Edits to a minibinder against a Patulibacter SCP2 domain-containing protein

A lone tyrosine stood out in the binding site of this Patulibacter SCP2 domain-containing protein, among mostly aliphatic and charged side chains. All structures and changes in binding described here were computed by a model, and none was measured.

Target sequence: MPEPFRSPEELREVIDRLLAAMLRDELLIPRFAHYRVSHELRVTDTDQVLQARSLPPGSAVSGEWHWPETREQRWPVAVRFAMSADVMNRYLHGREPLVLAVARRRIRVSGDVKAALGIIPLRERTTELYEQLVATDYPHLAL

Starting binder, 65 residues: SKDEIKEDIELIKQLIELLDELKKVLEKMLEDGEISKEEYEKEIKEIKTKMEILYEMKKELKKKL

The two are predicted to dock like this:
Amino acid sequence: MPEPFRSPEELREVIDRLLAAMLRDELLIPRFAHYRVSHELRVTDTDQVLQARSLPPGSAVSGEWHWPETREQRWPVAVRFAMSADVMNRYLHGREPLVLAVARRRIRVSGDVKAALGIIPLRERTTELYEQLVATDYPHLAL
Amino acid sequence: SKDEIKEDIELIKQLIELLDELKKVLEKMLEDGEISKEEYEKEIKEIKTKMEILYEMKKELKKKL
Repeated sequence: MPEPFRSPEELREVIDRLLAAMLRDELLIPRFAHYRVSHELRVTDTDQVLQARSLPPGSAVSGEWHWPETREQRWPVAVRFAMSADVMNRYLHGREPLVLAVARRRIRVSGDVKAALGIIPLRERTTELYEQLVATDYPHLAL
Repeated sequence: SKDEIKEDIELIKQLIELLDELKKVLEKMLEDGEISKEEYEKEIKEIKTKMEILYEMKKELKKKL
């Protein structure tokens, strides 16, 4: 049970909706292209793996994501994160600062740690979108 | 163990270096008009707070060596 999410399916649904909103957002679209996202996130409670990456400049869609179920389905990524579902919810709310979470071993990071800087220009707007989504449709995820 | 403490100290050093690099990114964003001066000053203050916490963590770990 990936608390505070009600199920692995809900966790995926919430993240899918967040990423879809991000890729439609006029502020985030050019930042995806410019900062070259290449990230993996593993939810340690469920072993769900999310991978997200930027697409070439000028495409109608600035990035893409998927949920590989096997190692063979995984893309190469620059940086990998691992965290619990609870830590992920806190992080998306902007209440789990990445650098301190890594120092305190609540988020594990591997690969090219400098590539994690690519999420900084996305952070504030992503939190706004996440909190709007949660307030509207998933109030049990609110903090 | 003392080997684990040394690894934690090295991780904290790397995180401090990462925060220094973040300052450079924020400065570039300000120059390019991507963030306001108010947003820039807020982010710099948060970085300073995080660095103070990391320095204190490093100091406490060194006491255990």

Binder helix 1 began with leucines against target V99, V102, A103, L117 and I120. Helix 2 covered target L100 and reached R123, while the connecting loop met target R31 and the tyrosine, Y35. Each trial edited the best binder so far, called the template.

Trial 1, E21I, was predicted to be neutral. On helix 1, the glutamate had only grazed target L117, whereas isoleucine packed against both K114 and L117. The added contact brought no clear gain, and the template stayed unchanged.

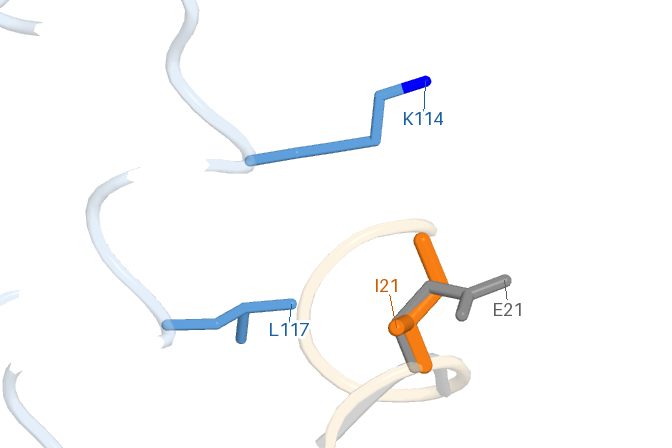
E21I beside target K114 and L117, with the old side chain gray, the new one orange and target residues blue. Each close-up shows one of several predicted models, with close polar atoms joined by dashes; a bond that most other predictions lack is treated as absent in the text.

Trial 2, L15H/L19M/E46Y, ranked lower and was dropped. Binder L15 had rested on target V99, V102 and A103, L19 on V99, and E46 lightly on R123. The variant had no reliable pose. Polar histidine may have suited that nonpolar patch poorly, but the edits were not separated.

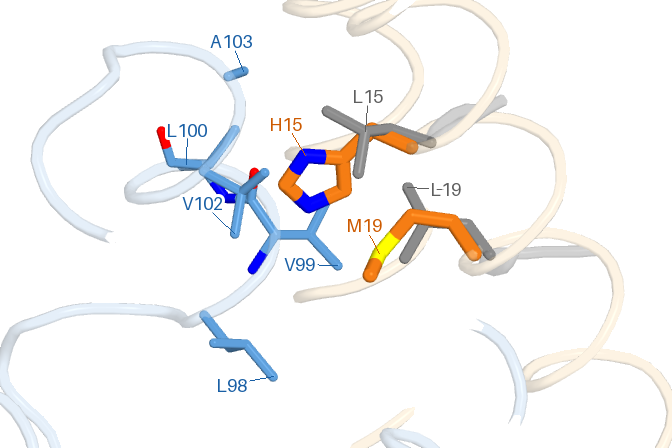
L15H and L19M laid onto the earlier pose, near target V99, V102 and A103.

In trial 3, L15G/L22V/K50R underperformed in silico and was discarded. The model could not place it confidently. Glycine removed the side chain at binder position 15, valine shortened the one facing target L117 and I120, and arginine replaced a lysine on target L100. Lost nonpolar packing was a plausible cause.

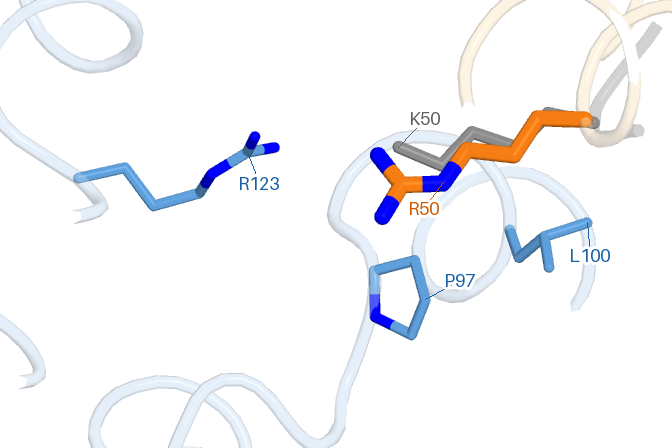
K50R near target P97, L100 and R123.

Trial 4, E46Y alone, ranked far higher and became the template. Where the helix 2 glutamate had skimmed target R123, tyrosine packed on I120 and R123, its broad ring probably covering their hydrocarbon portions better. Elsewhere, binder L18 reached target V113, and binder E39 and K42 formed salt bridges with R31 and E124, respectively. Binder M29 left target P121, and the loop lost its hydrogen bonds. Trial 2 had evidently masked a useful edit.

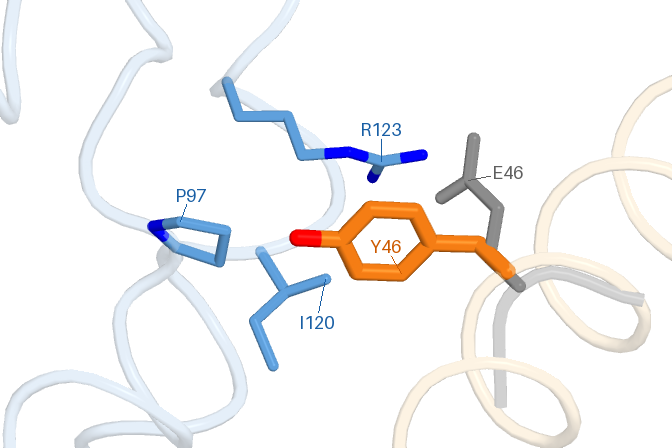
E46Y near target P97, I120 and R123, with the old binder laid onto the new pose.

Trial 5, I12V, was predicted to be strongly deleterious and was not kept. The helix 1 isoleucine had only brushed target A103, yet with valine no dependable pose emerged. So slight a contact did not explain the loss.

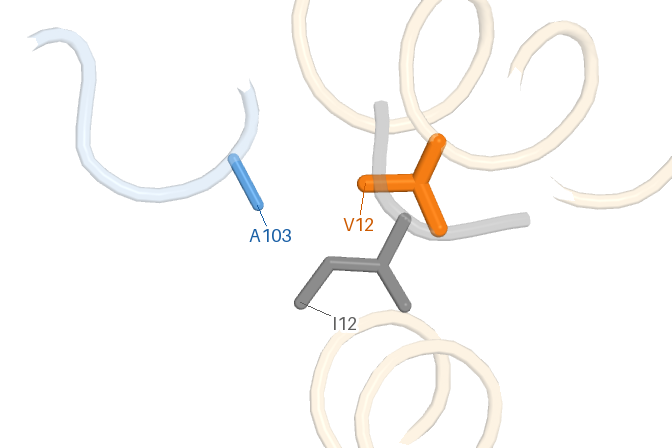
I12V beside target A103.

With L22I in trial 6, the modelled interaction got much weaker, so leucine stayed. It had packed on target L117 and I120, while isoleucine retained only L117. Branching nearer the backbone may have fitted poorly among this template's side chains.

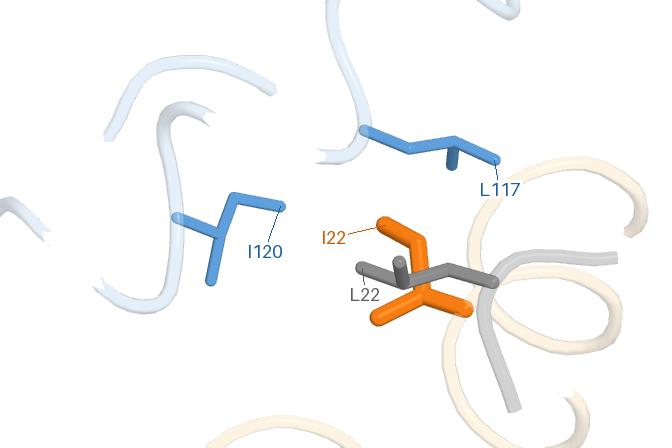
L22I beside target L117 and I120.

Trial 7, K42R, was superior by the score and was carried forward. Both side chains formed a salt bridge from helix 2 to target E124. Arginine's broader charged group may have met the carboxylate more favorably, though the partner was unchanged.

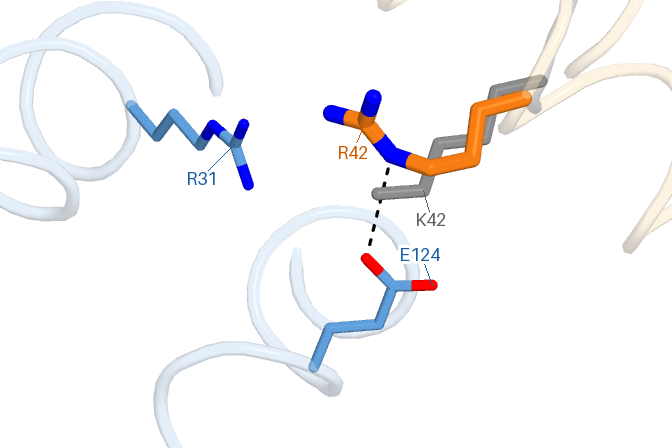
K42R near target R31 and E124.

Trial 8, I12G/L19K/E43D, ranked far lower, leaving the template as it was. No trustworthy pose was found. The edits put a flexible glycine in helix 1, brought a charge to the position facing target V99, and shortened the acid that had paired with target R123. Any of these could have contributed.

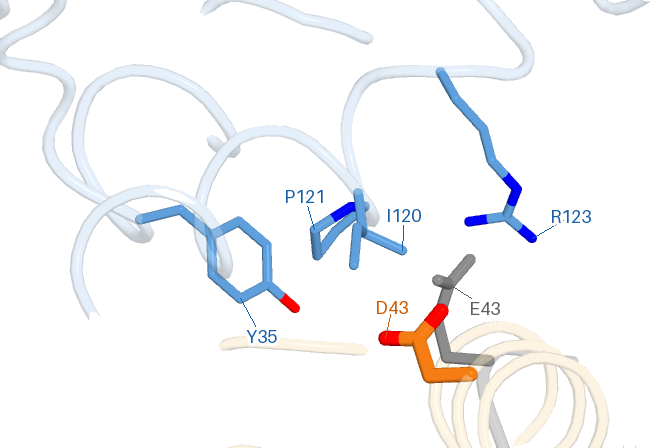
E43D laid onto the earlier pose, near target Y35, I120, P121 and R123.

Trial 9 repeated L22I on the template containing R42; it was far inferior by the score and was dropped. This time isoleucine kept both target L117 and I120, so losing I120 could not explain both results. Binder L18 lost target K114, and binder E39 approached the like-charged target E124, suggesting a wider shift in fit.

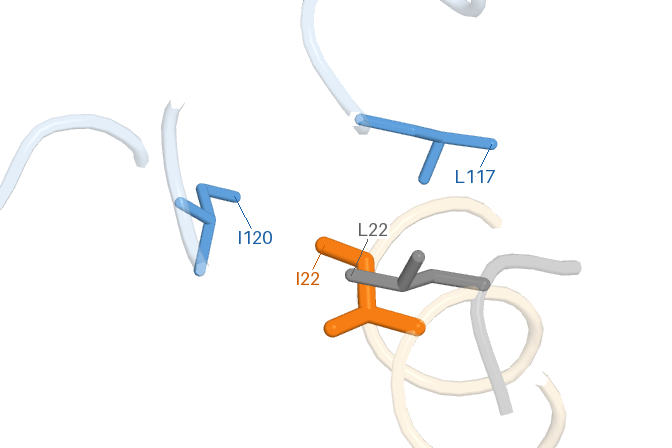
L22I next to target L117 and I120.

In trial 10, L15I underperformed badly in silico and was set aside. Leucine had nestled against target V99, V102 and A103, but its isomer yielded no convincing pose. Together with the histidine and glycine variants, this suggested that the position needed leucine's shape as well as its hydrophobicity.

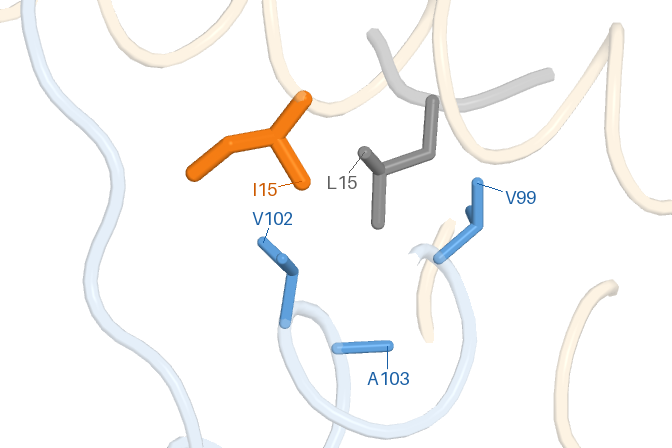
L15I beside target V99, V102 and A103.

Trial 11, K50N, was predicted to be beneficial and entered the template. The helix 2 lysine had by then lain against target P97, V99 and L100, and asparagine kept the latter two. Removing a long, charged side chain from this nonpolar surface may have outweighed the lost contact.

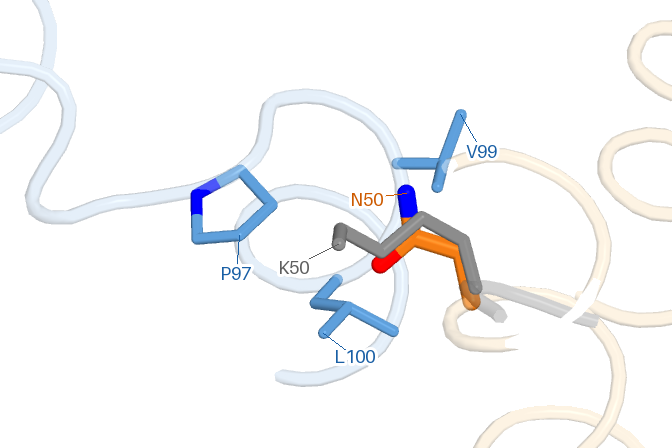
K50N near target P97, V99 and L100.

For E21M/Y46V/L54H in trial 12, the modelled interaction was much weaker, and the template stood. Binder E21 had lain on target L117, Y46 on I120 and R123, and L54 on L100. The variant could not be placed reliably. Losing the ring was a likely contributor given trial 4, though histidine beside L100 may also have hurt.

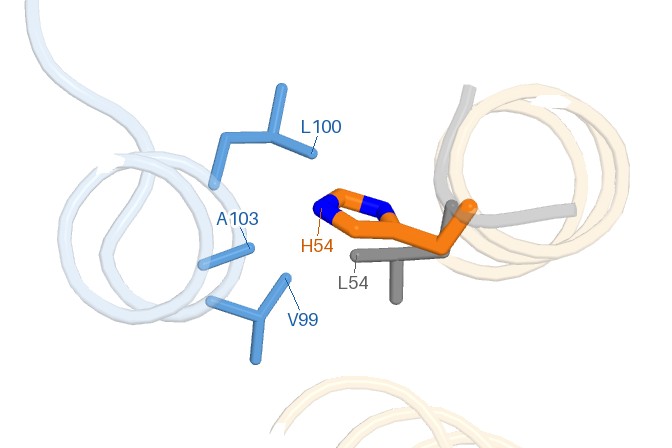
L54H laid onto the earlier pose, near target V99, L100 and A103.

Trial 13, E39Q, ranked about level and was not adopted. A salt bridge from helix 2 to target R31 became a hydrogen bond, suggesting that a neutral polar group could serve there.

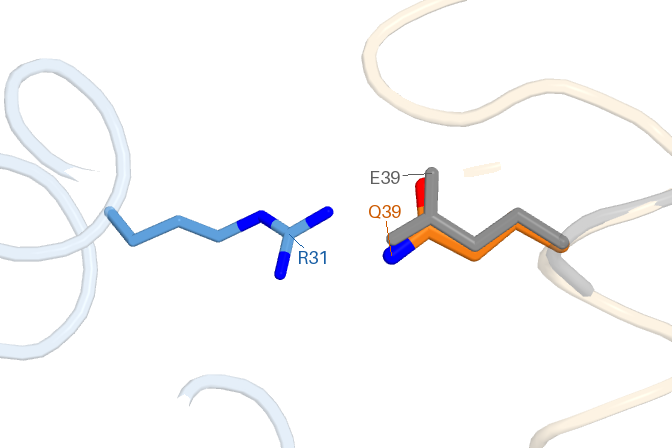
E39Q beside target R31.

Trial 14, E21L/E34D/I35M, outperformed the template in silico and replaced it. Leucine added target K114 to the contact with L117. In the loop, E34 had barely reached target H34, whereas D34 made a backbone hydrogen bond to R31 and a hydrogen bond to Y35. Binder M35, like I35, only grazed R31. Elsewhere, binder M29 regained target P121, Y46 traded I120 for P97, and E39 neared E124. Since similar packing at position 21 had been neutral in trial 1, the loop may have mattered more, but no edit was isolated.

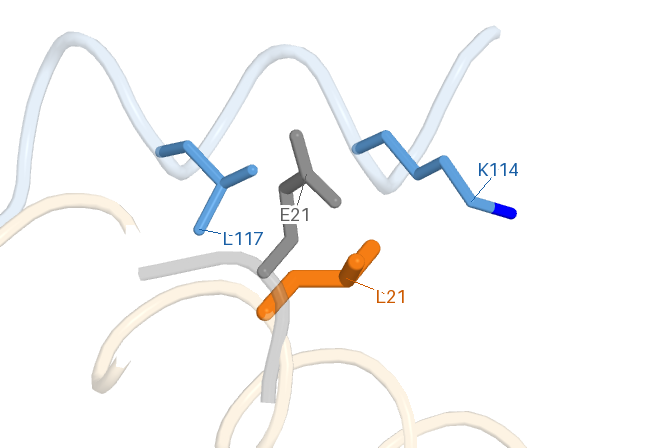
E21L beside target K114 and L117.

Trial 15, L18F/L19I/L22I, ranked higher and became the template. Phenylalanine kept target V113 and L117, gave up K114, and added V99 and A116. Binder I19 remained on target V99, while I22 held only I120. Binder V25, L26 and N50 picked up target L117, I120 and P97, respectively. L22I had been predicted to be strongly deleterious alone, so its effect apparently depended on its neighbors. The larger ring may have compensated by filling nonpolar space.

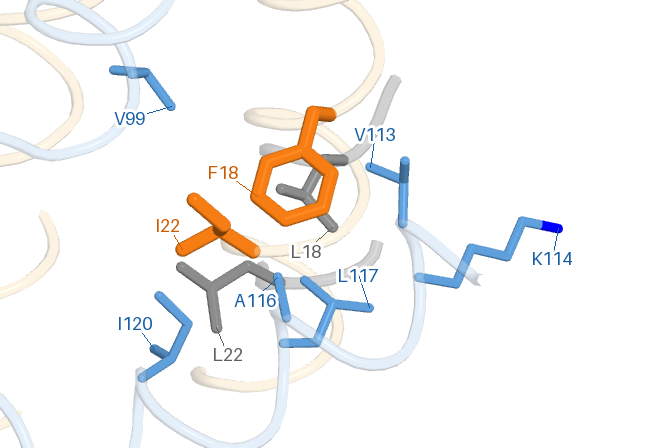
L18F and L22I near target V99, V113, K114, A116, L117 and I120.

Trial 16, I53V, was essentially equal by the score, and isoleucine was retained. Both residues packed from helix 2 onto target L100, so the extra carbon seemed to matter little.

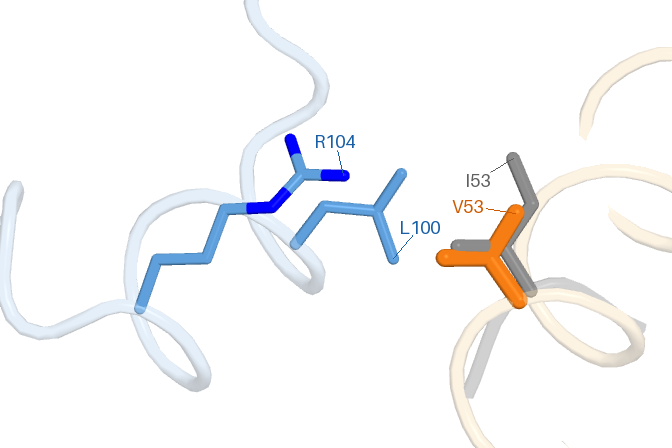
I53V near target L100 and R104.

In trial 17, R42K/Y46H/N50L was predicted to be deleterious and was discarded. Lysine still paired with target E124 and also packed against it, histidine kept P97 and R123, and leucine held P97 and L100 but lost V99. Undoing the arginine edit of trial 7 probably contributed, though the smaller ring and lost contact may have too.

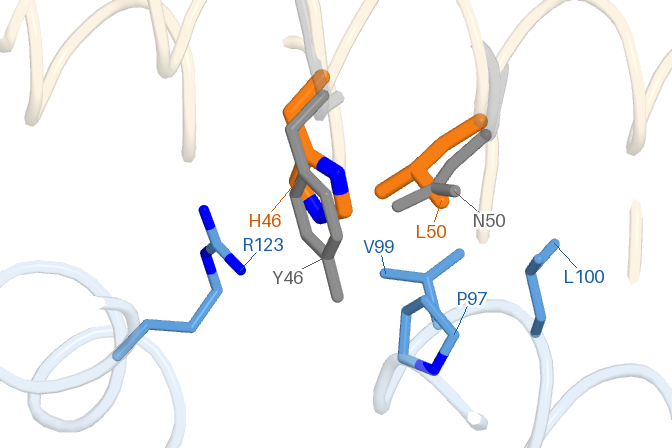
N50L and Y46H near target P97, V99, L100 and R123.

Trial 18, I19L/D34E/E39Q, was inferior by the score and was not kept. Leucine still touched target V99, and glutamate preserved the loop's hydrogen bonds to R31 and Y35. Binder Q39 gave up the R31 salt bridge and instead packed on and hydrogen-bonded to target E124. As E39Q had earlier been neutral, the contacts offered no clear explanation.

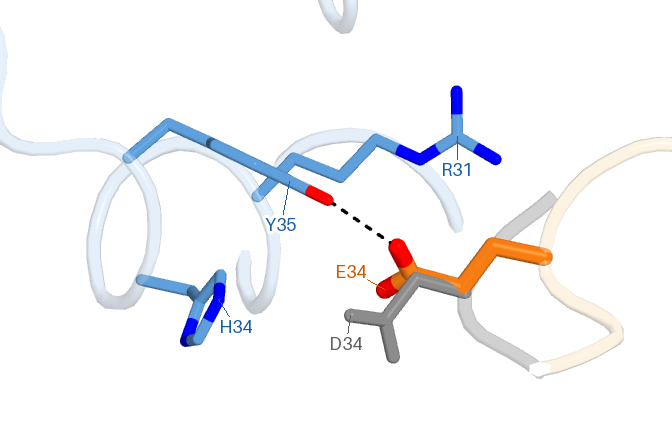
D34E near target R31, H34 and Y35.

The best design was the template from trial 15, carrying L18F/L19I/E21L/L22I/E34D/I35M/K42R/E46Y/K50N. It ranked far higher than the start, with a confidently predicted interface.

Final binder: SKDEIKEDIELIKQLIEFIDLIKKVLEKMLEDGDMSKEEYEREIKYIKTNMEILYEMKKELKKKL

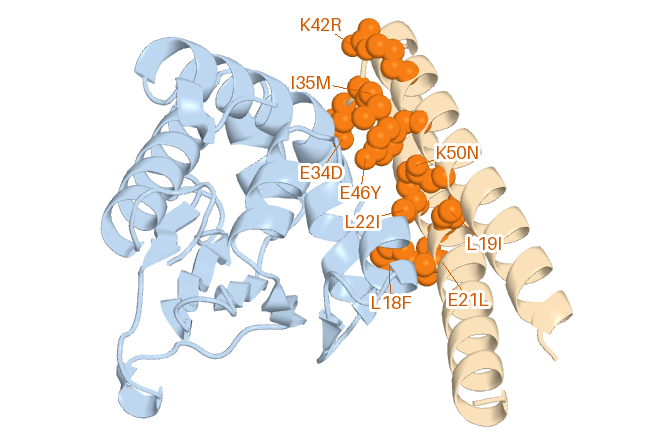
The final complex, with the target pale blue, the binder pale orange and side chains that differ from the start as orange spheres.

The predictions favored a nonpolar helix 1 face, with leucine at binder position 15 against target V99, V102 and A103, and isoleucine retained at 12. Phenylalanine at 18, against target V99, V113, A116 and L117, was favored together with isoleucines at 19 and 22. On helix 2, the model preferred tyrosine at 46 against target R123, arginine at 42 opposite target E124, and small, neutral asparagine at 50, with aliphatic residues at 53 and 54 covering target L100. At the edges, the best design paired binder D8 with target R105, E43 with R123, and the loop's D34 with R31 and Y35.

The predictions argued against replacing binder L15, shrinking I12, or introducing L22I alone. Combinations that removed the Y46 ring or put histidine or lysine in place of interface leucines also ranked lower. Binder positions 21, 39 and 53 tolerated the single substitutions tried.